Designing a minibinder for a Persicobacter thioredoxin family protein

The target is a thioredoxin family protein from Persicobacter, or possibly one domain of it.

Target sequence: MEANSPNIKSLSETDYRSSIQERQRAVVLFTAPWCGMCKRLKPLFAAKSVEFPAIDFFTVDIGQFPDLRKEANVTSLPFFATYKEGVLQAHQATNKPDVFINLLKSLLDD

Starting binder: DLSFKEHVEENGKLAYKYFRKQGYKLSKRRFMRLFRKYVKENAGYKLTDKIVMAFLKMIKKKVKKQ

The predicted pose of the binder on its target:
Amino acid sequence: MEANSPNIKSLSETDYRSSIQERQRAVVLFTAPWCGMCKRLKPLFAAKSVEFPAIDFFTVDIGQFPDLRKEANVTSLPFFATYKEGVLQAHQATNKPDVFINLLKSLLDD
Amino acid sequence: DLSFKEHVEENGKLAYKYFRKQGYKLSKRRFMRLFRKYVKENAGYKLTDKIVMAFLKMIKKKVKKQ
């Protein structure tokens, strides 16, 4: 699953940590090409990347980069990890729009 | 709102599309039959990405790449 939004960057093993460390607030969506729930969630993820400009939005394809599961202890897909200044805040498997939106709102709270 | 069986079908069809994109040759009917069997034998109450990846690894060993 590819996010072609200009506000979303796909991460690899070589740039995952550096991209996250360079951001004040980040959310990472872990996906795979075979994940039907990820495919259905993608339009919402893209819409929120525009709605929440204070958060940087990233994706990871664990079909290409399976070892990146270790970065957030990914259990099942779709999976979200949020970061503040490079520090992991939440890590959660969910396909529920409300749960995802609440993760974003919580990330903005200081 | 999708049942377990519906999730298996959806993920299997997407996995087949991915499998073809990687250059492997197998009919969709045969792929899906093997996928359902593998899931029945290896998944508990939930189809995970790890189970799909294991299936793909196994089937790629059996099928010629074009």
């Amino acid at each position: 699953m590819e996010a072609n939004s200009p506000n979303i960057k796909s991460l690899s093993e070589t740039d995952y940590r550096s991209s996250i460390q360079e951001r004040q607030r980040a959310v990472v969506l872990f996906t795979a090409p075979w994940c039907g729930m990820c495919k259905r969630l993608k339009p919402l993820f893209a819409a929120k990347s525009v709605e929440f400009p204070a958060i940087d939005f990233f994706t990871v394809d664990i079909g290409q980069f399976p070892d990146l599961r270790k970065e957030a202890n990914v259990t099942s897909l779709p999976f979200f990890a949020t970061y503040k200044e490079g520090v992991l805040q939440a890590h959660q498997a969910t396909n529920k729009p409300d749960v995802f939106i609440n993760l974003l709102k919580s990330l903005l709270d200081d | 709102d999708l049942s377990f069986k519906e999730h298996v079908e959806e993920n299997g069809k997407l996995a087949y599309k991915y499998f073809r994109k990687q250059g492997y040759k197998l009919s969709k009917r045969r792929f899906m039959r093997l996928f359902r069997k593998y899931v029945k034998e290896n998944a508990g109450y939930k189809l995970t990405d790890k189970i799909v990846m294991a299936f793909l690894k196994m089937i790629k060993k059996k099928v010629k790449k074009q």

Every structure and every effect on binding described here was predicted by computation, not measured.

Round 1 tried A15I+V52I. The binder's A15, in helix 1, only grazed the target's W34, while its V52, in helix 3, packed against that tryptophan. Binding of this variant was predicted to be weaker than that of the starting design, which remained the working design. No reliable complex emerged. The larger side chains may have crowded W34, but neither could be blamed individually.

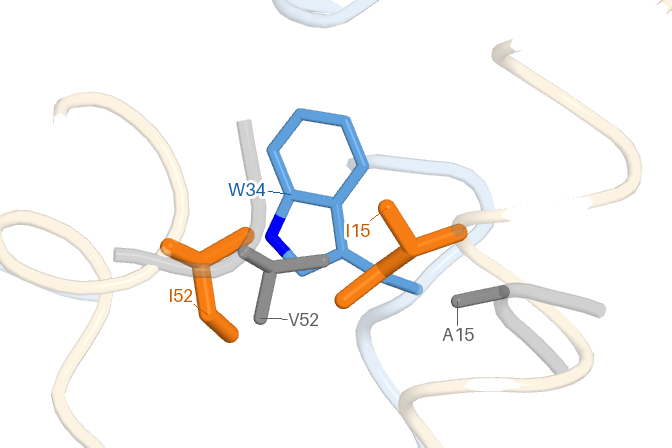
A15I+V52I near the target's W34, with old side chains in gray, new ones in orange and target residues in blue. Here and below, any dashes link polar atoms that lie close in one sampled model; the text counts only contacts that most of the models share.

Round 2 tried E10A in helix 1, where the glutamate lay against the target's G36 and formed a salt bridge with its R40. Binding was expected to be weaker than the working design's, and the mutation was dropped. The variant could not be placed on the target with confidence. Alanine has neither the reach nor the charge to pair with an arginine, a plausible reason for the loss.

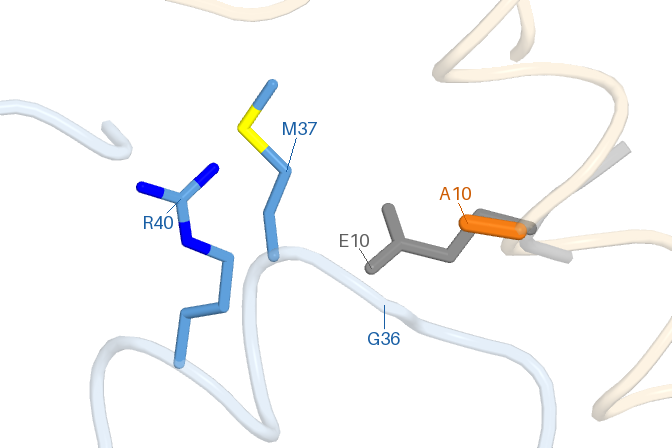
E10A with the target's G36, M37 and R40.

Round 3 tried L14G+L56Y. Both leucines, one in helix 1 and one in helix 3, rested on the target's W34. The pair decreased the binder's predicted affinity and was discarded. The binding position was again uncertain. Glycine removes a hydrophobic side chain and tends to loosen a helix, while tyrosine needs more room than leucine, so either could have been responsible.

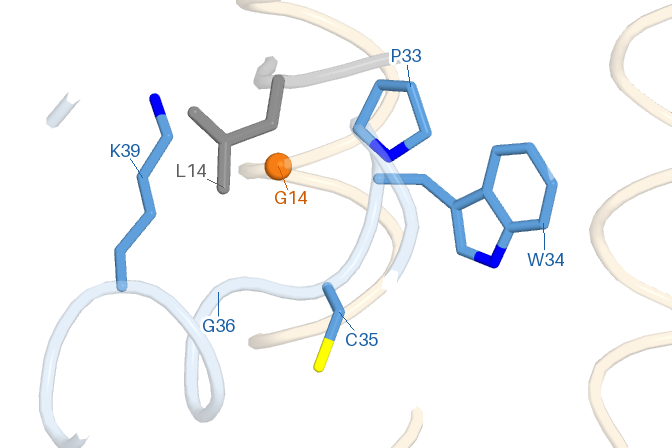
L14G with the target's P33, W34, C35, G36 and K39.

Round 4 tried L14K alone, replacing the helix 1 leucine that touched the target's W34. By the model's reckoning, this variant was a far weaker binder than the working design, and it was set aside. It gave no dependable complex to inspect. Lysine probably brought an unwelcome charge to a hydrophobic contact, not far from the target's own positive K39.

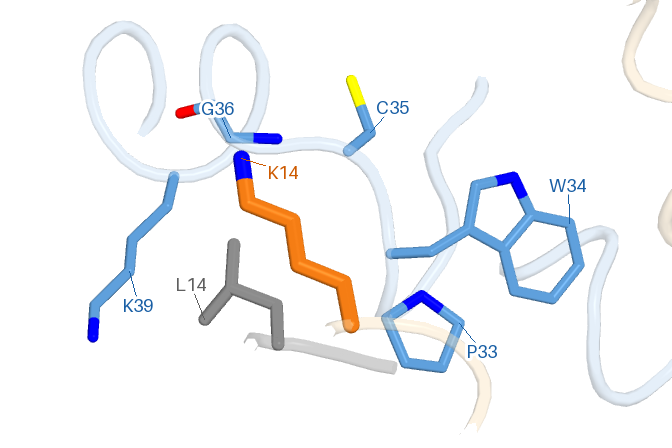
L14K with the target's P33, W34, C35, G36 and K39.

Round 5 tried H7Y+E10D in helix 1. The binder's H7 packed on the target's M37, and its E10 met the target's G36 and R40. Predicted affinity declined, so the working design stood. No trustworthy pose was found. Aspartate keeps the charge but is one carbon shorter and may have fallen short of R40, though the bulkier tyrosine could equally have been at fault.

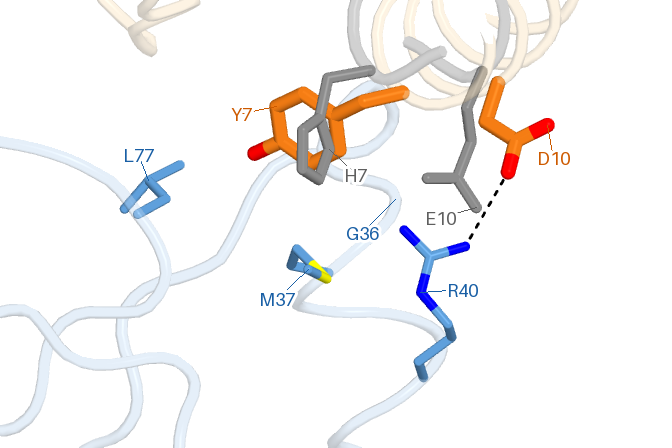
H7Y+E10D with the target's G36, M37, R40 and L77.

Round 6 tried M53E in helix 3, where the methionine leaned on the target's W34. Binding was predicted to be stronger than before, and this variant became the working design. The glutamate still packed on W34. Elsewhere, the binder's E10 gained packing against the target's R40 and its L14 against the target's K39, while its D49 traded packing on W34 for a hydrogen bond from its own backbone to that residue. Glutamate's carbon stem could apparently stand in for methionine, and its charge may have suited the target's nearby R69, although no salt bridge between them appeared at this stage.

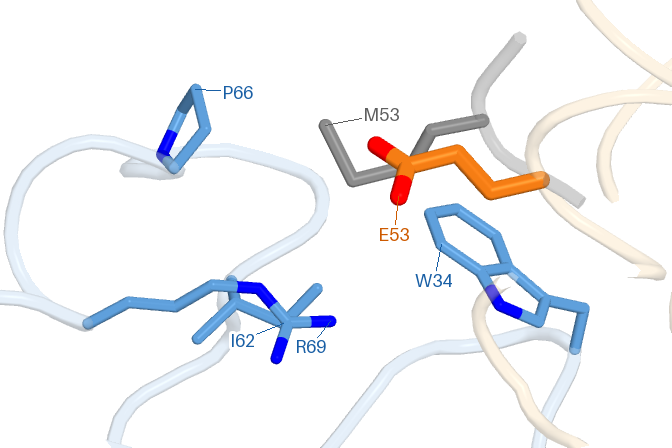
M53E with the target's W34, I62, P66 and R69.

Round 7 tried N11D in helix 1, where the asparagine hydrogen-bonded to the backbone of the target's G36. Binding was expected to be far stronger than the working design's, and the mutation was carried forward alongside M53E. The aspartate bonded to the same backbone, so the contacts alone did not explain the gain. G36 lies near the start of a target helix, where exposed backbone NH groups tend to welcome a negative charge, and a carboxylate may simply have been the better acceptor.

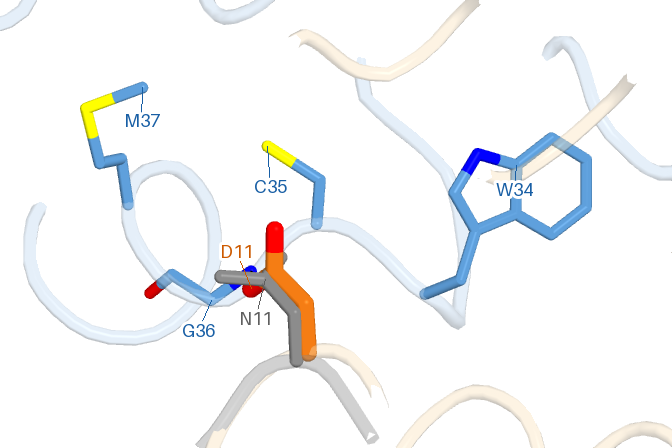
N11D with the target's W34, C35, G36 and M37.

Round 8 tried D49I in helix 3. By now the aspartate formed a salt bridge with the target's R69, packed on its S76 and L77, and hydrogen-bonded to the L77 backbone, while its own backbone bonded to the target's W34. The mutation sharply decreased predicted affinity and was rejected. Isoleucine touched the target's W34, R69, V74, T75, S76 and L77, but the salt bridge and both hydrogen bonds were gone. The binder's K50 also lost its contacts with the target's R69 and T75. Broader packing seemingly could not make up for well-matched polar interactions.

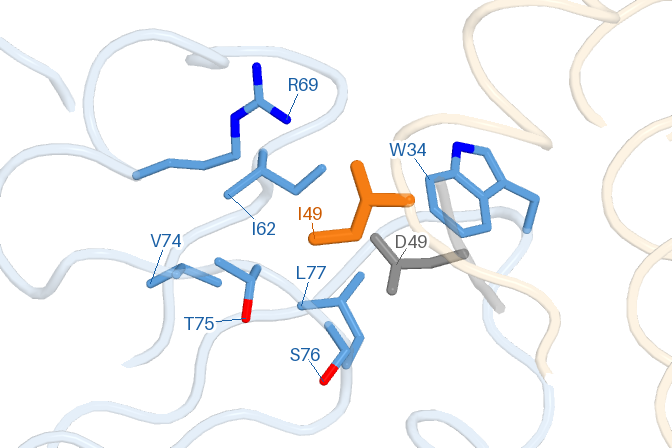
D49I with the target's W34, I62, R69, V74, T75, S76 and L77.

Round 9 tried E53L+L56I in helix 3. Both original residues packed on the target's W34, and in the working design E53 now also formed a salt bridge with the target's R69. The model rated this variant a far weaker binder, and it was not kept. Both replacements still touched W34, but the salt bridge disappeared, as did contacts from the binder's L2, D49 and K50 to the target's R40, S76 and T75, respectively. The lost charge was a likely cause, though isoleucine's different branching may have contributed.

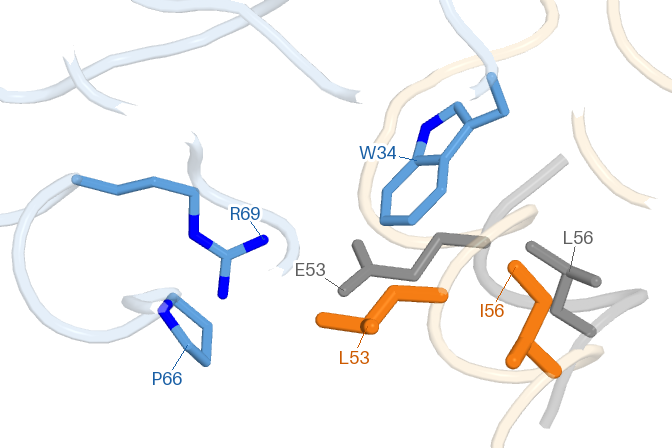
E53L+L56I with the target's W34, P66 and R69.

Round 10 tried K50L in helix 3. The lysine lay against the target's R69, putting two positive charges close together, and hydrogen-bonded to the backbone of the target's T75. Predicted affinity showed no real departure from that of the working design, which kept its lysine. Leucine still packed on R69, without the repulsion or the hydrogen bond. Those effects may have canceled, or neither may have mattered much.

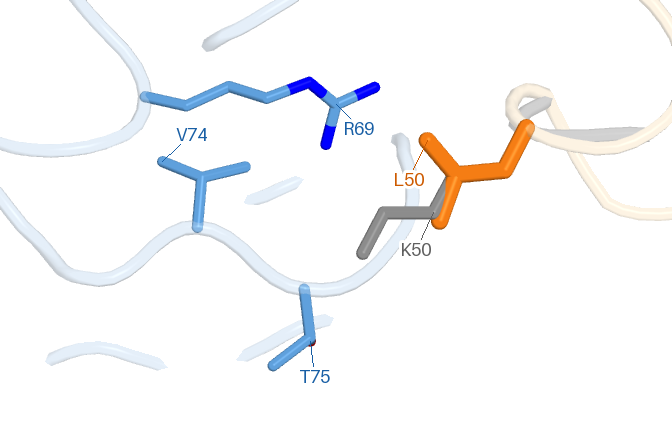
K50L with the target's R69, V74 and T75.

Round 11 tried E53N, changing only the helix 3 glutamate that touched the target's W34 and paired with its R69. This variant's computed binding was weaker than that of the working design, so the glutamate stayed. Asparagine preserved packing on W34 but not the salt bridge. Polarity alone appeared insufficient without glutamate's charge and reach.

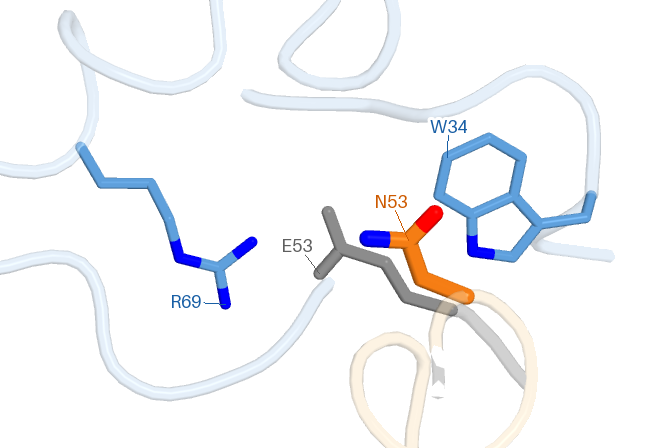
E53N with the target's W34 and R69.

Round 12 tried D1Q+L2P in the loop at the binder's N-terminus. D1 had no consistent contact with the target, and L2 packed on the target's R40. Binding was expected to be stronger than the working design's, and both mutations were adopted. The glutamine brushed the target's M37 and N95, while the proline packed on its M37 as well as R40. Proline's rigid ring may have steadied this end of the chain against the target, but the round could not divide the credit between the two mutations.

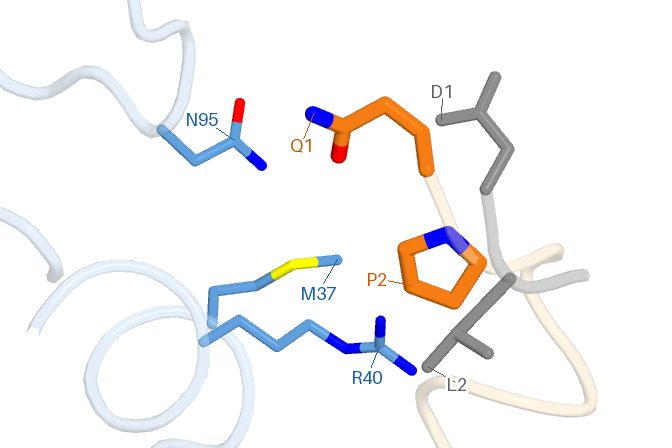
D1Q+L2P with the target's M37, R40 and N95.

Round 13 tried E10Y+L56M. In helix 1, E10 packed on the target's G36 and R40 and formed a salt bridge with the latter; in helix 3, L56 touched the target's W34. Together the mutations greatly decreased predicted affinity, and neither was retained. Tyrosine kept only the G36 contact, and methionine made no lasting contact with the target. A charge pair and a hydrophobic contact vanished at once, and both losses may have counted.

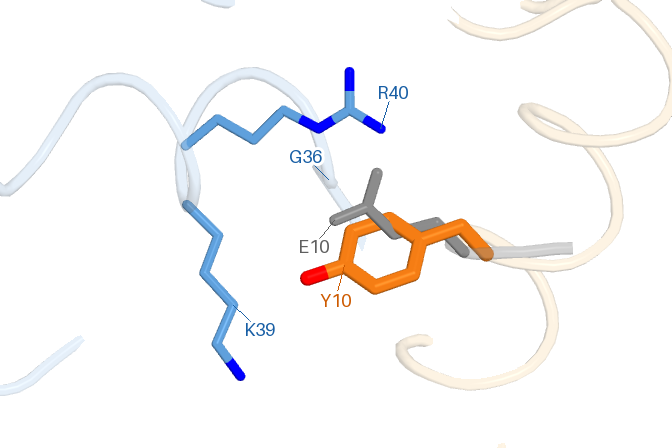
E10Y with the target's G36, K39 and R40.

Round 14 tried Y18K in helix 1, where the tyrosine lay against the target's P33 and W34. By the model's reckoning, this variant was a far weaker binder than the working design, and it went no further. Its position on the target was unresolved. An aromatic ring offers a broad face to proline and tryptophan, which a slender, charged lysine probably could not replace.

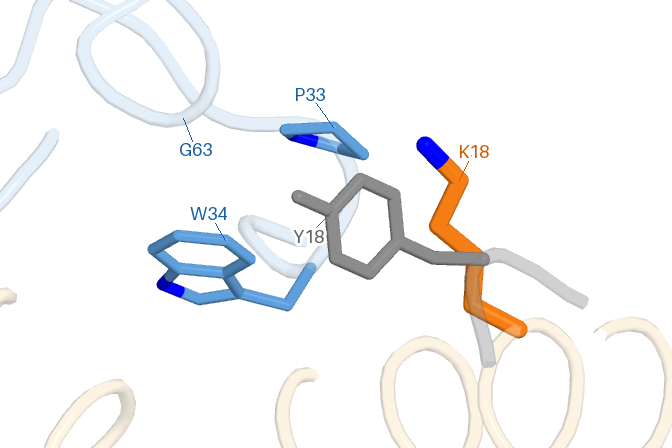
Y18K with the target's P33, W34 and G63.

Round 15 tried P2D in the N-terminal loop, where the proline packed on the target's M37 and R40. Predicted affinity declined from that of the working design, which was left as it was. The aspartate found no stable partner, and the binder's H7 also lost its contact with M37. Despite the arginine in this patch, packing seemed more useful at position 2 than negative charge.

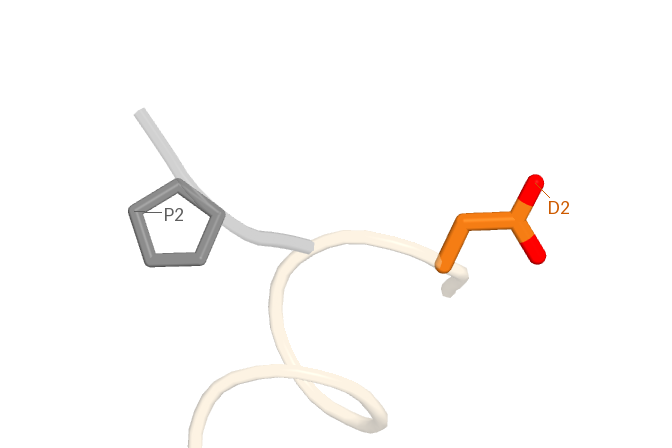
P2D with the old binder laid onto the new pose and no target residue close enough to be drawn.

Round 16 tried Y18F+V52I. The helix 1 tyrosine touched the target's P33 and W34, and the helix 3 valine touched W34. Binding of this variant was predicted to be weaker than that of the working design, and it was passed over. Both new residues kept those contacts, leaving no visible explanation. The missing hydroxyl or the extra carbon could have mattered. V52I had also featured in round 1, but it was never tested alone.

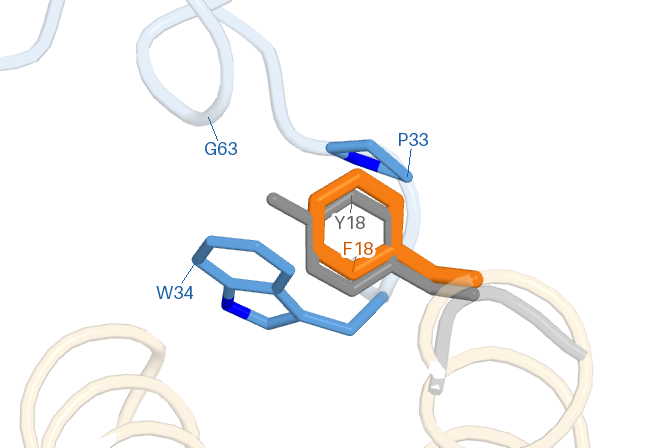
Y18F with the target's P33, W34 and G63.

Round 17 tried P2A, again replacing the loop proline that rested on the target's M37 and R40. Binding was expected to be weaker than the working design's, so the proline remained. Alanine, like aspartate, did not stay in touch with the target. Since Q1 was present in both variants, proline itself appeared to contribute, perhaps through the surface and stiffness of its ring.

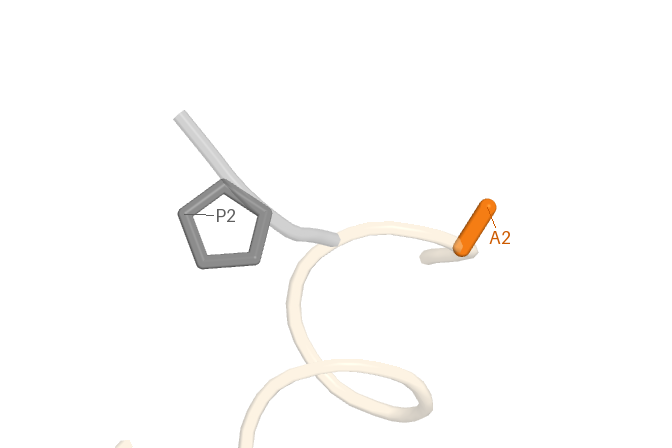
P2A with the old binder laid onto the new pose and no target residue near enough to be shown.

Round 18 tried E53S in helix 3, where the glutamate met the target's W34 and R69. The mutation decreased the binder's predicted affinity and was not taken up. Serine touched W34 but made no salt bridge. Every residue tried at position 53 had reached the tryptophan, whereas only glutamate had paired with R69, which probably accounted for its advantage.

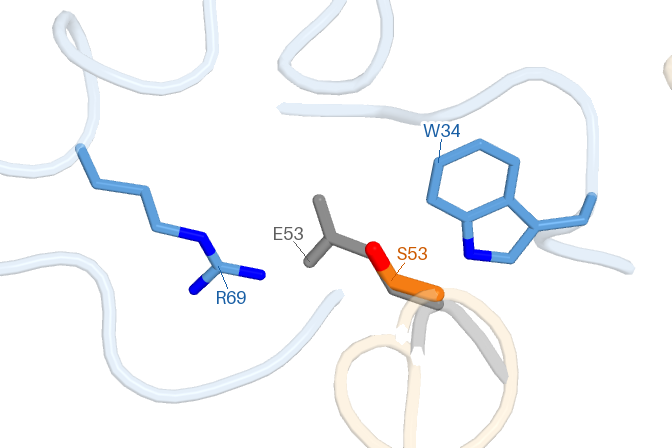
E53S with the target's W34 and R69.

The best design overall was the one from round 12, carrying D1Q+L2P+N11D+M53E. It was predicted to bind far more strongly than the starting design, with a confidently modelled interface.

Final binder: QPSFKEHVEEDGKLAYKYFRKQGYKLSKRRFMRLFRKYVKENAGYKLTDKIVEAFLKMIKKKVKKQ

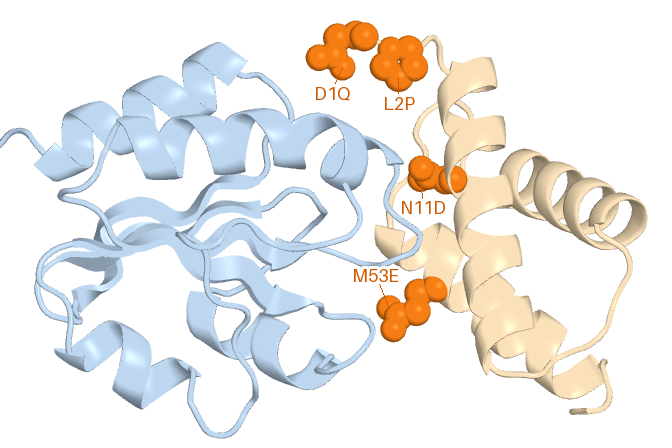
The whole final complex, with the target in pale blue, the binder in pale orange and the side chains that differ from the start as orange spheres.

The predictions favored a binder that surrounds the target's W34 with hydrophobic side chains: L14 and Y18 from helix 1, and V52 and L56 from helix 3. The evidence was clearest for the binder's positions 14 and 18, where lysine was very costly. Positions 52 and 56 were changed only in combinations, none of which helped.

Around that center, the predictions favored acidic residues with specific partners. The binder's E10 paired with the target's R40, its D11 bonded to the target's G36 backbone, and its D49 and E53 both paired with the target's R69, with D49 also reaching the target's L77 backbone. At the edge, they favored proline at binder position 2, which shared the target's M37 with the binder's H7, while position 50 tolerated either lysine or leucine. The changes to avoid, on this computed evidence, were lysine in place of L14 or Y18, aspartate or alanine in place of P2, and neutral replacements for the acidic residues, even ones that touched more of the target.